User: What is the target, and where is the site?

Model: It is the sulfur carrier subunit of molybdopterin synthase, from the Terrabacteria group. The site spans strands, helices and adjoining loops. Every structure here, and every gain, loss or lack of change, is a computational estimate rather than a measurement.

User: The target sequence is: MNVTVKLFAQHRAAAGVSELEVGLAAGATARDAVAAVVERFGEIDPRGSMIAVNSRYAKPDQELAESDEVAILPPVSGG

The starting nanobody is: AVQLQASGGGFVQPGGSLRLSCAASGFTISTYGMGWFRQAPGKEREFVSYIDRSGDIRYYEDSVKGRFTISRDNSKNTVYLQMNSLRAEDTATYYCAASRSPTPRRGEGDYDYWGQGTQVTVSS

Structure prediction before any mutation:
């Protein structure tokens, strides 16, 4: 199963890319997609981040489907 | 001797497709991240795409995203680049490279082994 993970702000800067294609096992969740990215990009700190799937906020245990878009949205900062 | 042999280039019209192959000998790619780079005449070599050792993490330079697909077959010791919707600006020599790094790499200096390259020419 393949999904797209989009990165923003400090996560994008740390990874050096704005999005990735990520292969996951069938039945994988939003948490699994985030974990796969964090495992490869140790500079990414997902704490305090929200997850959106296909532009809608998602719970970490939300099951993903083929070609879903998973956004890791860092906390809003003042600046 | 360690070798990466890129092939599959050629002449193609705009909008066409090509599939590049990069076969490794002298080492096994199963523990390497693999990348494609390209160099047009008079330009510096630029990053095109990367696939990690497991094949689970892939990423692309923005100008090729949605048109190019990187893949690997560790049982054949080969990495591929499927290039669709080719444009004149895709004309370049394409190089494959291997990196021992555990993290994805965009910089050419992070790659340990390099192929000789295969020419892709997109022209009407």

Numbering is sequential along each chain, not by an antibody scheme. What does swapping binder Pro104 to Val do?

Model: Pro104 lies in CDR3, the third binding loop, and has no assignable contacts because the starting nanobody cannot be placed reliably on the target. Computed binding stays level. The placement remains uncertain, and the start remains the working design.

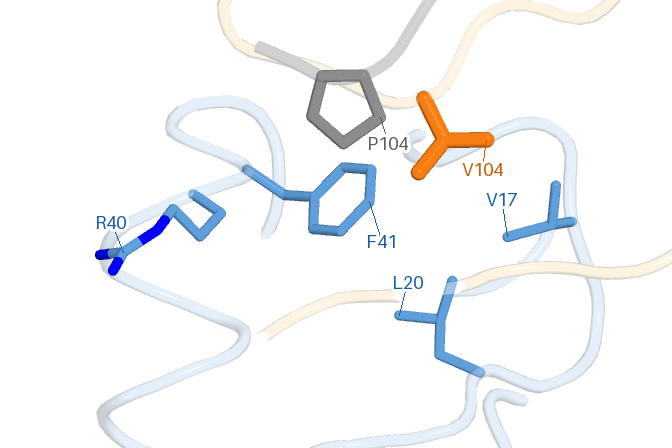
Pro104 to Val near target Val17, Leu20, Arg40 and Phe41, with the old side chain gray, the new one orange and target residues blue. These views use one predicted model apiece and draw its polar contacts as dashes; the text follows the consensus of the predictions, so the two can differ.

User: And binder Gly109 to Arg?

Model: This CDR3 glycine has no known partner either. The swap is neutral in silico, leaves the pose unresolved and is not kept.

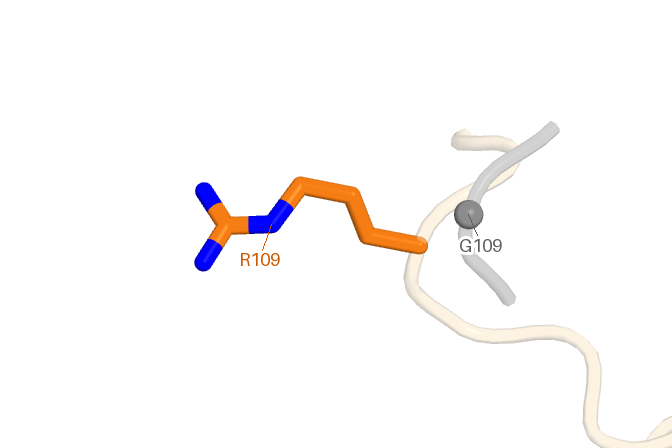
Gly109 to Arg, with no target residue near enough to draw.

User: What about Ser54 to Arg in the binder's CDR2?

Model: The serine's contacts are likewise unknown. The swap is predicted to diminish binding and is dropped. There is no dependable pose to explain why.

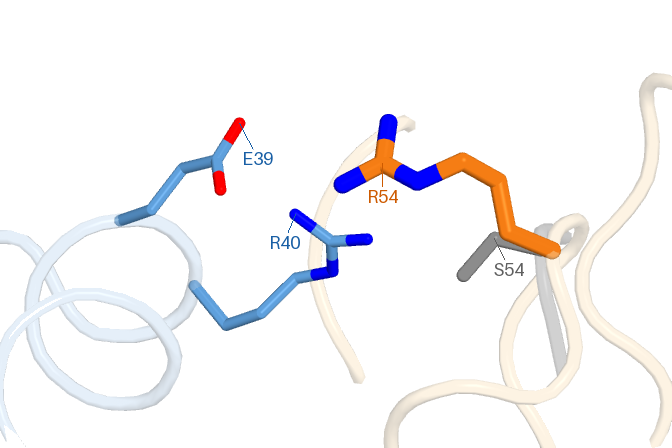
Ser54 to Arg near target Glu39 and Arg40.

User: What if Asp52 to Ile, Asp56 to Ser and Arg58 to Asn come together?

Model: These CDR2 residues have no established partners, and the combination underperforms in silico. The binder still lacks a reliable position, so the cause is unclear. The start is retained.

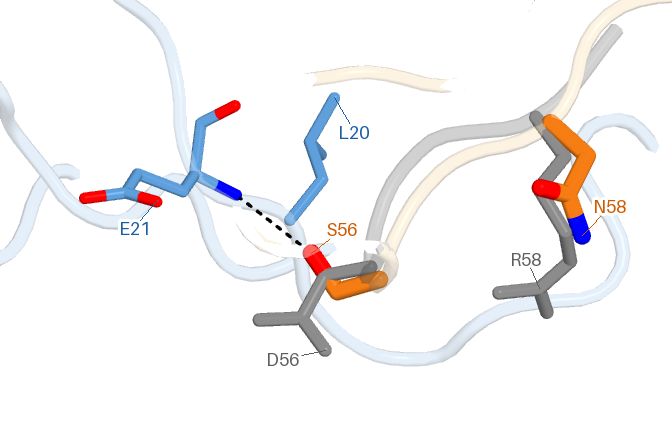
Arg58 to Asn and Asp56 to Ser near target Leu20 and Glu21, with the old binder laid onto the new pose.

User: How about Gly33 to Asp, Thr103 to Ser and Pro104 to Val?

Model: Gly33 is in CDR1 and the others in CDR3, all without defined contacts. Computed binding goes up, and this becomes the working design. A credible pose emerges, in which Asp33 forms a salt bridge with target Arg40, Ser103 grazes that arginine, and Val104 has no stable partner. The charge pair may anchor the binder, though this round cannot credit any single swap.

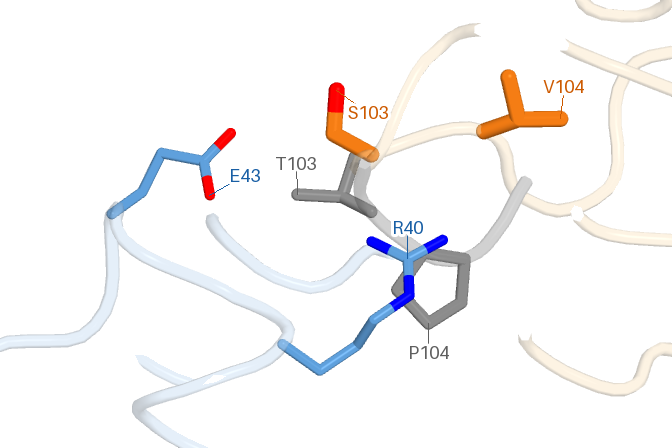
Pro104 to Val and Thr103 to Ser near target Arg40 and Glu43, with the old binder laid onto the new pose.

User: What does Arg105 to Glu do?

Model: This CDR3 arginine makes no lasting contact with the target. The swap is predicted to boost binding and is carried forward. Glu105 makes none either, but binder Ser103 now rests against target Ala15. The effect seems indirect, perhaps because reversing the charge changes how the loop settles.

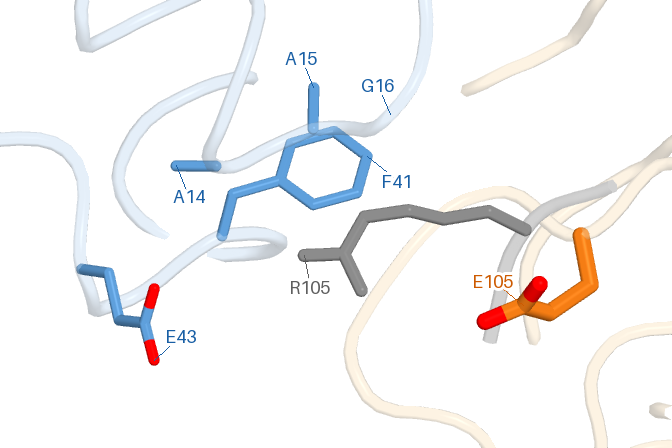
Arg105 to Glu near target Ala14, Ala15, Gly16, Phe41 and Glu43.

User: And Arg58 to Lys?

Model: In CDR2, Arg58 hydrogen-bonds to target Asn2 and holds target Glu21 through packing, a salt bridge and a hydrogen bond between backbones. Computed binding goes down, so arginine stays. Lysine keeps the packing and backbone bond but loses the salt bridge and the Asn2 bond. Positive charge alone seems insufficient, since arginine's broad, forked tip can serve both partners.

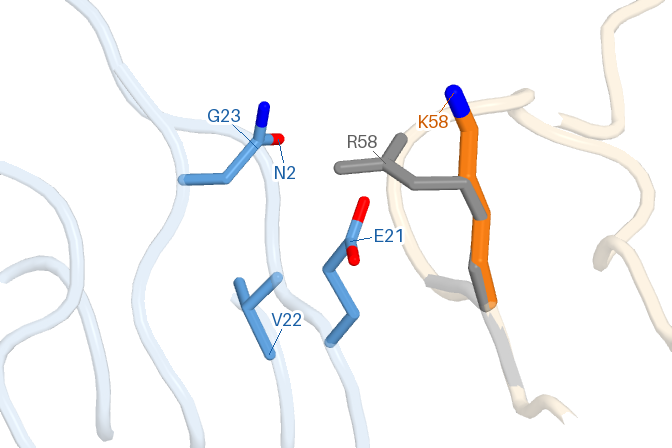
Arg58 to Lys near target Asn2, Glu21, Val22 and Gly23.

User: What happens with Tyr59 to Arg?

Model: This CDR2 tyrosine lies against target Val17 and Glu19. The variant underperforms badly in silico and is discarded. It has no trustworthy pose, possibly because a flexible, charged chain cannot replace a flat ring against the valine.

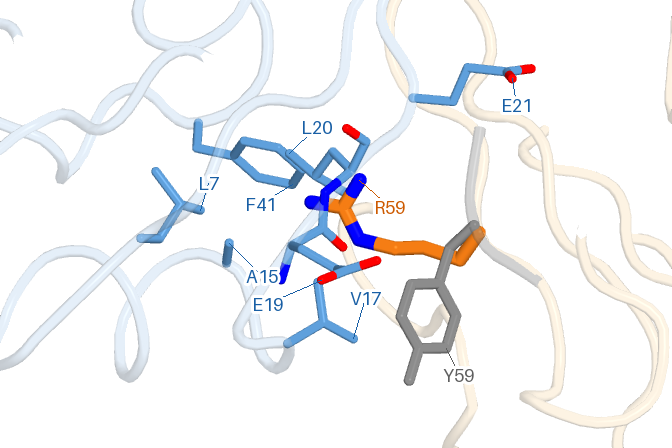
Tyr59 to Arg, laid onto the earlier pose, near target Val17, Glu19 and their neighbors.

User: What about Asp56 to Ile, Arg58 to Lys and Val104 to Pro?

Model: Binder Asp56 pairs its backbone with target Gly23, and Arg58 engages target Asn2 and Glu21. In the current working design, Val104 shares a backbone hydrogen bond with target Ala15 and nestles against target Val17 and Phe41. Computed binding goes down sharply, and nothing is kept. The pose becomes uncertain. Proline's missing backbone NH could contribute, but the effects are entangled.

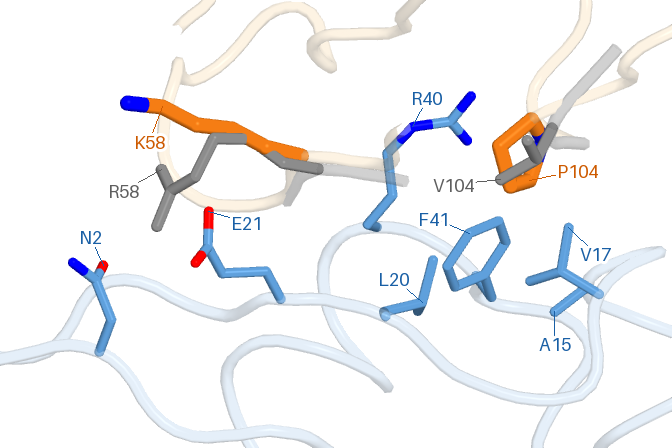
Val104 to Pro and Arg58 to Lys near target residues including Asn2, Ala15, Val17, Glu21 and Phe41.

User: How does Ile57 to Leu fare?

Model: Ile57 of CDR2 sits among target Leu20, Val22, Arg40 and Phe41. Predicted binding is about unchanged, and isoleucine stays. Leucine trades Leu20 for target Val37, while binder Tyr50 loses its hydrogen bond to Arg40. This largely nonpolar patch appears to accept either shape.

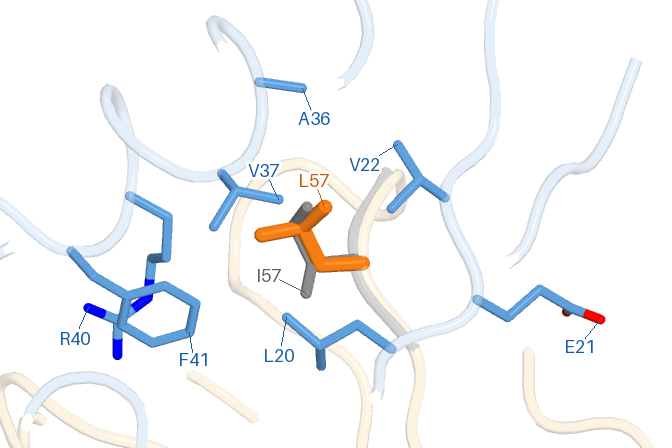
Ile57 to Leu near target residues including Leu20, Val22, Val37, Arg40 and Phe41.

User: And Arg58 to Lys with Pro102 to Asn and Val104 to Pro?

Model: Binder Arg58 holds target Asn2 and Glu21, and Val104 meets target Ala15, Val17 and Phe41. Pro102, in CDR3, hydrogen-bonds through its backbone to target Arg40. The set is predicted to diminish binding greatly and is dropped. No reliable pose remains, perhaps because both loops are disturbed at once.

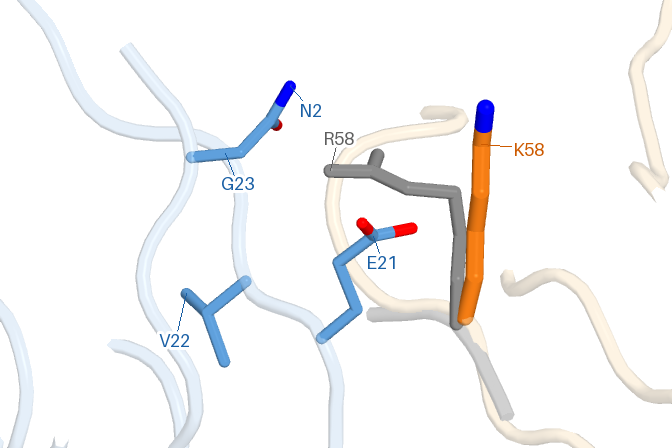
Arg58 to Lys near target Asn2, Glu21, Val22 and Gly23.

User: What does Asp56 to Arg do?

Model: This CDR2 aspartate offers only its backbone bond to target Gly23. The variant outperforms the working design in silico and replaces it. Arg56 keeps that bond, leans on target Ala36 and forms a salt bridge with target Glu39. Its length and positive charge likely suit an acidic spot on the helix that a short, negative side chain cannot use.

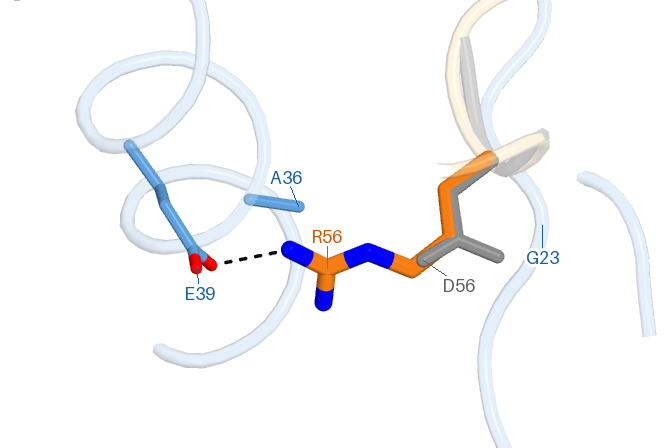
Asp56 to Arg near target Gly23, Ala36 and Glu39.

User: What about Asp33 to Gly, Arg56 to Ile and Pro102 to Lys?

Model: Binder Asp33 and Pro102 both engage target Arg40, while Arg56 reaches target Gly23, Ala36 and Glu39. Computed binding goes down steeply, and the swaps are rejected. Gly33 has no stable partner, Lys102 only brushes Arg40, and Ile56 keeps the Gly23 bond but otherwise just lies against Arg40. That arginine gains a salt bridge with binder Asp52 and a hydrogen bond with binder Ser54, while losing binder Tyr50. These gains apparently cannot offset the lost contacts, though no swap is isolated.

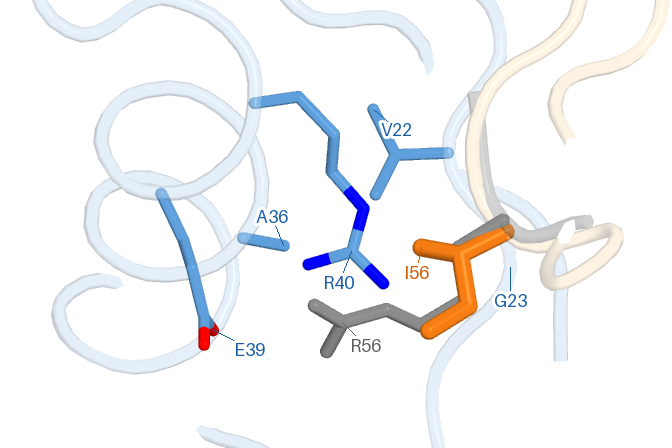
Arg56 to Ile near target Val22, Gly23, Ala36, Glu39 and Arg40.

User: And Val104 to Pro alone?

Model: Binder Val104 bonds to the backbone of target Ala15 and touches target Val17 and Phe41. The swap is predicted to diminish binding severely, so valine stays. Proline retains only Phe41, and binder Arg56, Ile57 and Ser101 also lose contacts, although Tyr59 gains target Leu20. Proline cannot donate a backbone hydrogen bond and may distort the loop. Since valine was neutral in the first round, its value probably depends on the other adopted swaps.

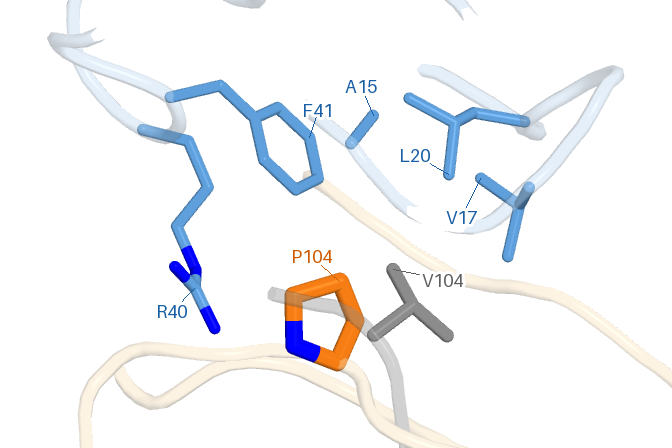
Val104 to Pro near target Ala15, Val17, Leu20, Arg40 and Phe41.

User: How about Asp33 to Asn?

Model: Asp33 forms CDR1's salt bridge with target Arg40. The variant underperforms in silico and is not kept. Asparagine, similar in size but neutral, hardly contacts the arginine, which suggests that the charge itself matters.

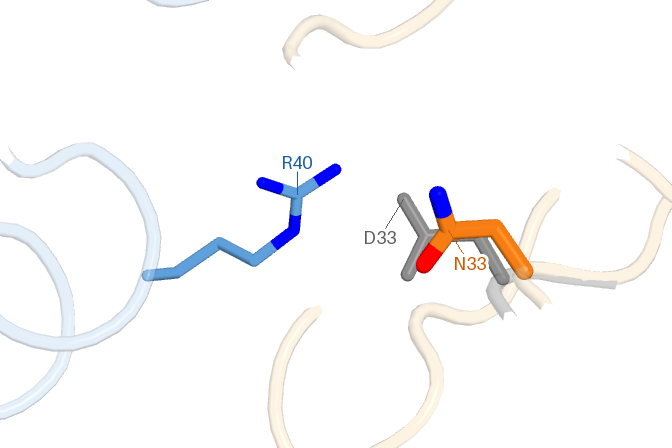
Asp33 to Asn beside target Arg40.

User: What happens with Asp52 to Gln?

Model: Asp52 of CDR2 rests against target Arg40. Computed binding goes down heavily, and aspartate stays. The binder can no longer be placed with confidence. A longer, uncharged side chain may fit poorly beside the arginine.

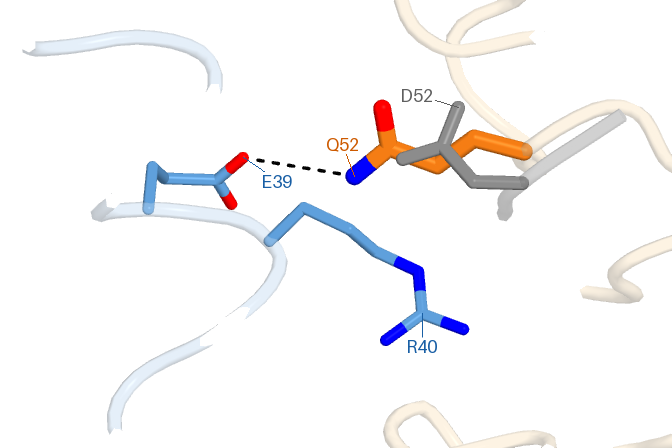
Asp52 to Gln near target Glu39 and Arg40.

User: And Arg56 to Asp, Ser103 to Thr and Val104 to Pro together?

Model: Binder Arg56 contacts target Gly23, Ala36 and Glu39, while Ser103 and Val104 together cover target Ala15, Val17 and Phe41. The combination greatly underperforms in silico and is dropped. Its pose is unresolved. Losing the Glu39 pairing and restoring proline are plausible causes, but threonine's share is unknown.

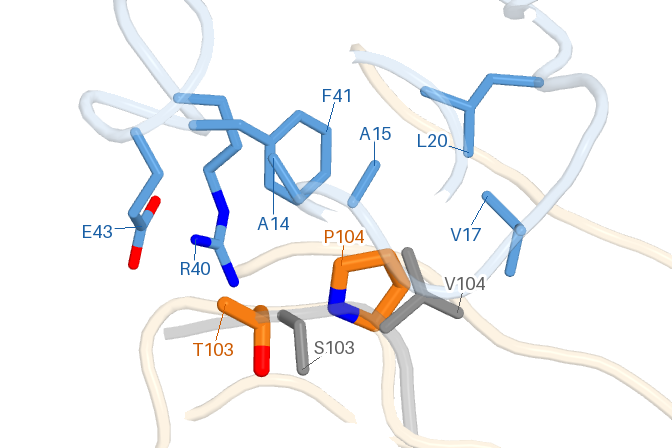
Val104 to Pro and Ser103 to Thr near target residues including Ala15, Val17 and Phe41.

User: What does Pro102 to Glu do?

Model: The backbone of binder Pro102 hydrogen-bonds to target Arg40. The swap is predicted to diminish binding markedly and is discarded. No dependable pose survives. Although glutamate could in principle pair with arginine, proline's rigidity may matter more for shaping CDR3.

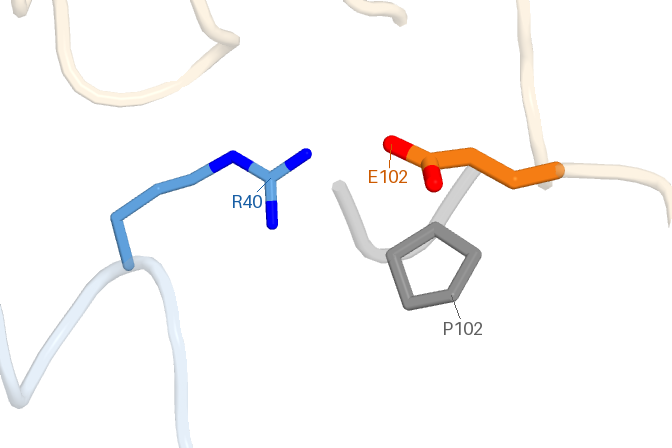
Pro102 to Glu, laid onto the earlier pose, beside target Arg40.

User: And Ser101 to Trp?

Model: This CDR3 serine also bonds to target Arg40 through its backbone. Computed binding goes down a long way, so serine stays. Tryptophan preserves the bond, and binder Asp52 even gains a salt bridge with Arg40, so the contacts do not explain the loss. The bulky ring might strain the loop.

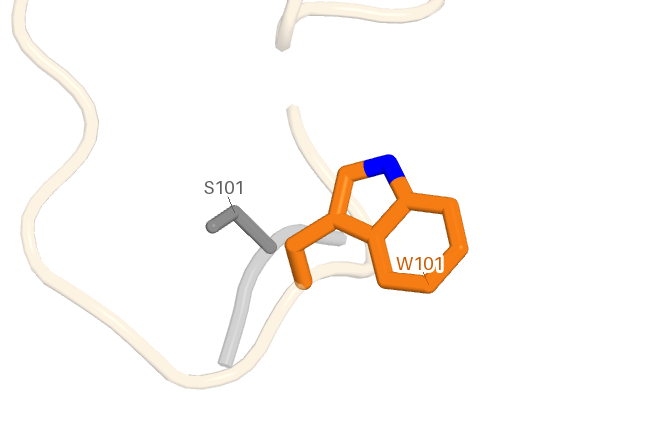
Ser101 to Trp, with no target residue near enough to draw.

User: Which design is best overall?

Model: It carries Gly33 to Asp, Asp56 to Arg, Thr103 to Ser, Pro104 to Val and Arg105 to Glu. It far outperforms the start in silico, with moderate confidence in the modelled interface.

Its sequence is: AVQLQASGGGFVQPGGSLRLSCAASGFTISTYDMGWFRQAPGKEREFVSYIDRSGRIRYYEDSVKGRFTISRDNSKNTVYLQMNSLRAEDTATYYCAASRSPSVERGEGDYDYWGQGTQVTVSS

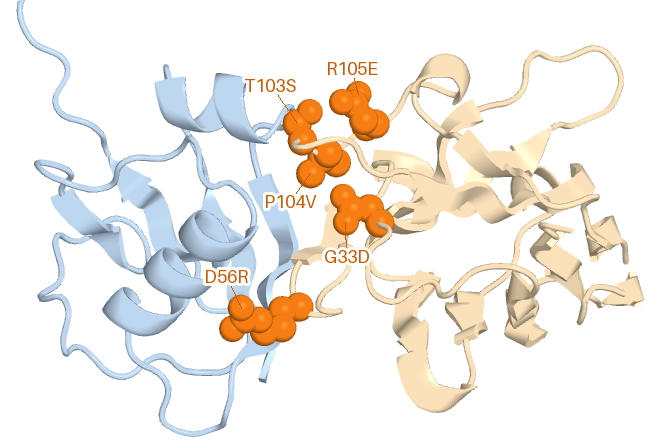
The final complex, with the target pale blue, the binder pale orange and side chains that differ from the start as orange spheres.

User: What does this target want from a binder?

Model: The predictions favor surrounding target Arg40, using a negative charge at binder position 33, a short aspartate at 52, and hydrogen bonds from Tyr50 and the backbones of Ser101 and Pro102.

Along the target's strand, they favor a CDR2 that pairs backbones with Glu21 and Gly23, with binder arginines at 56 and 58 reaching target Glu39 and Glu21 respectively. The target's nonpolar patch of Val17, Leu20, Val22 and Phe41 suits isoleucine or leucine at binder position 57, tyrosine at 59 and valine at 104, whose backbone also bonds to target Ala15. Glutamate is favored over arginine at binder position 105, apparently indirectly.

In the binder, the predictions argue against proline at 104 once this interface forms, lysine at 58, arginine at 54 or 59, neutral amides at 33 or 52, tryptophan at 101 and glutamate at 102.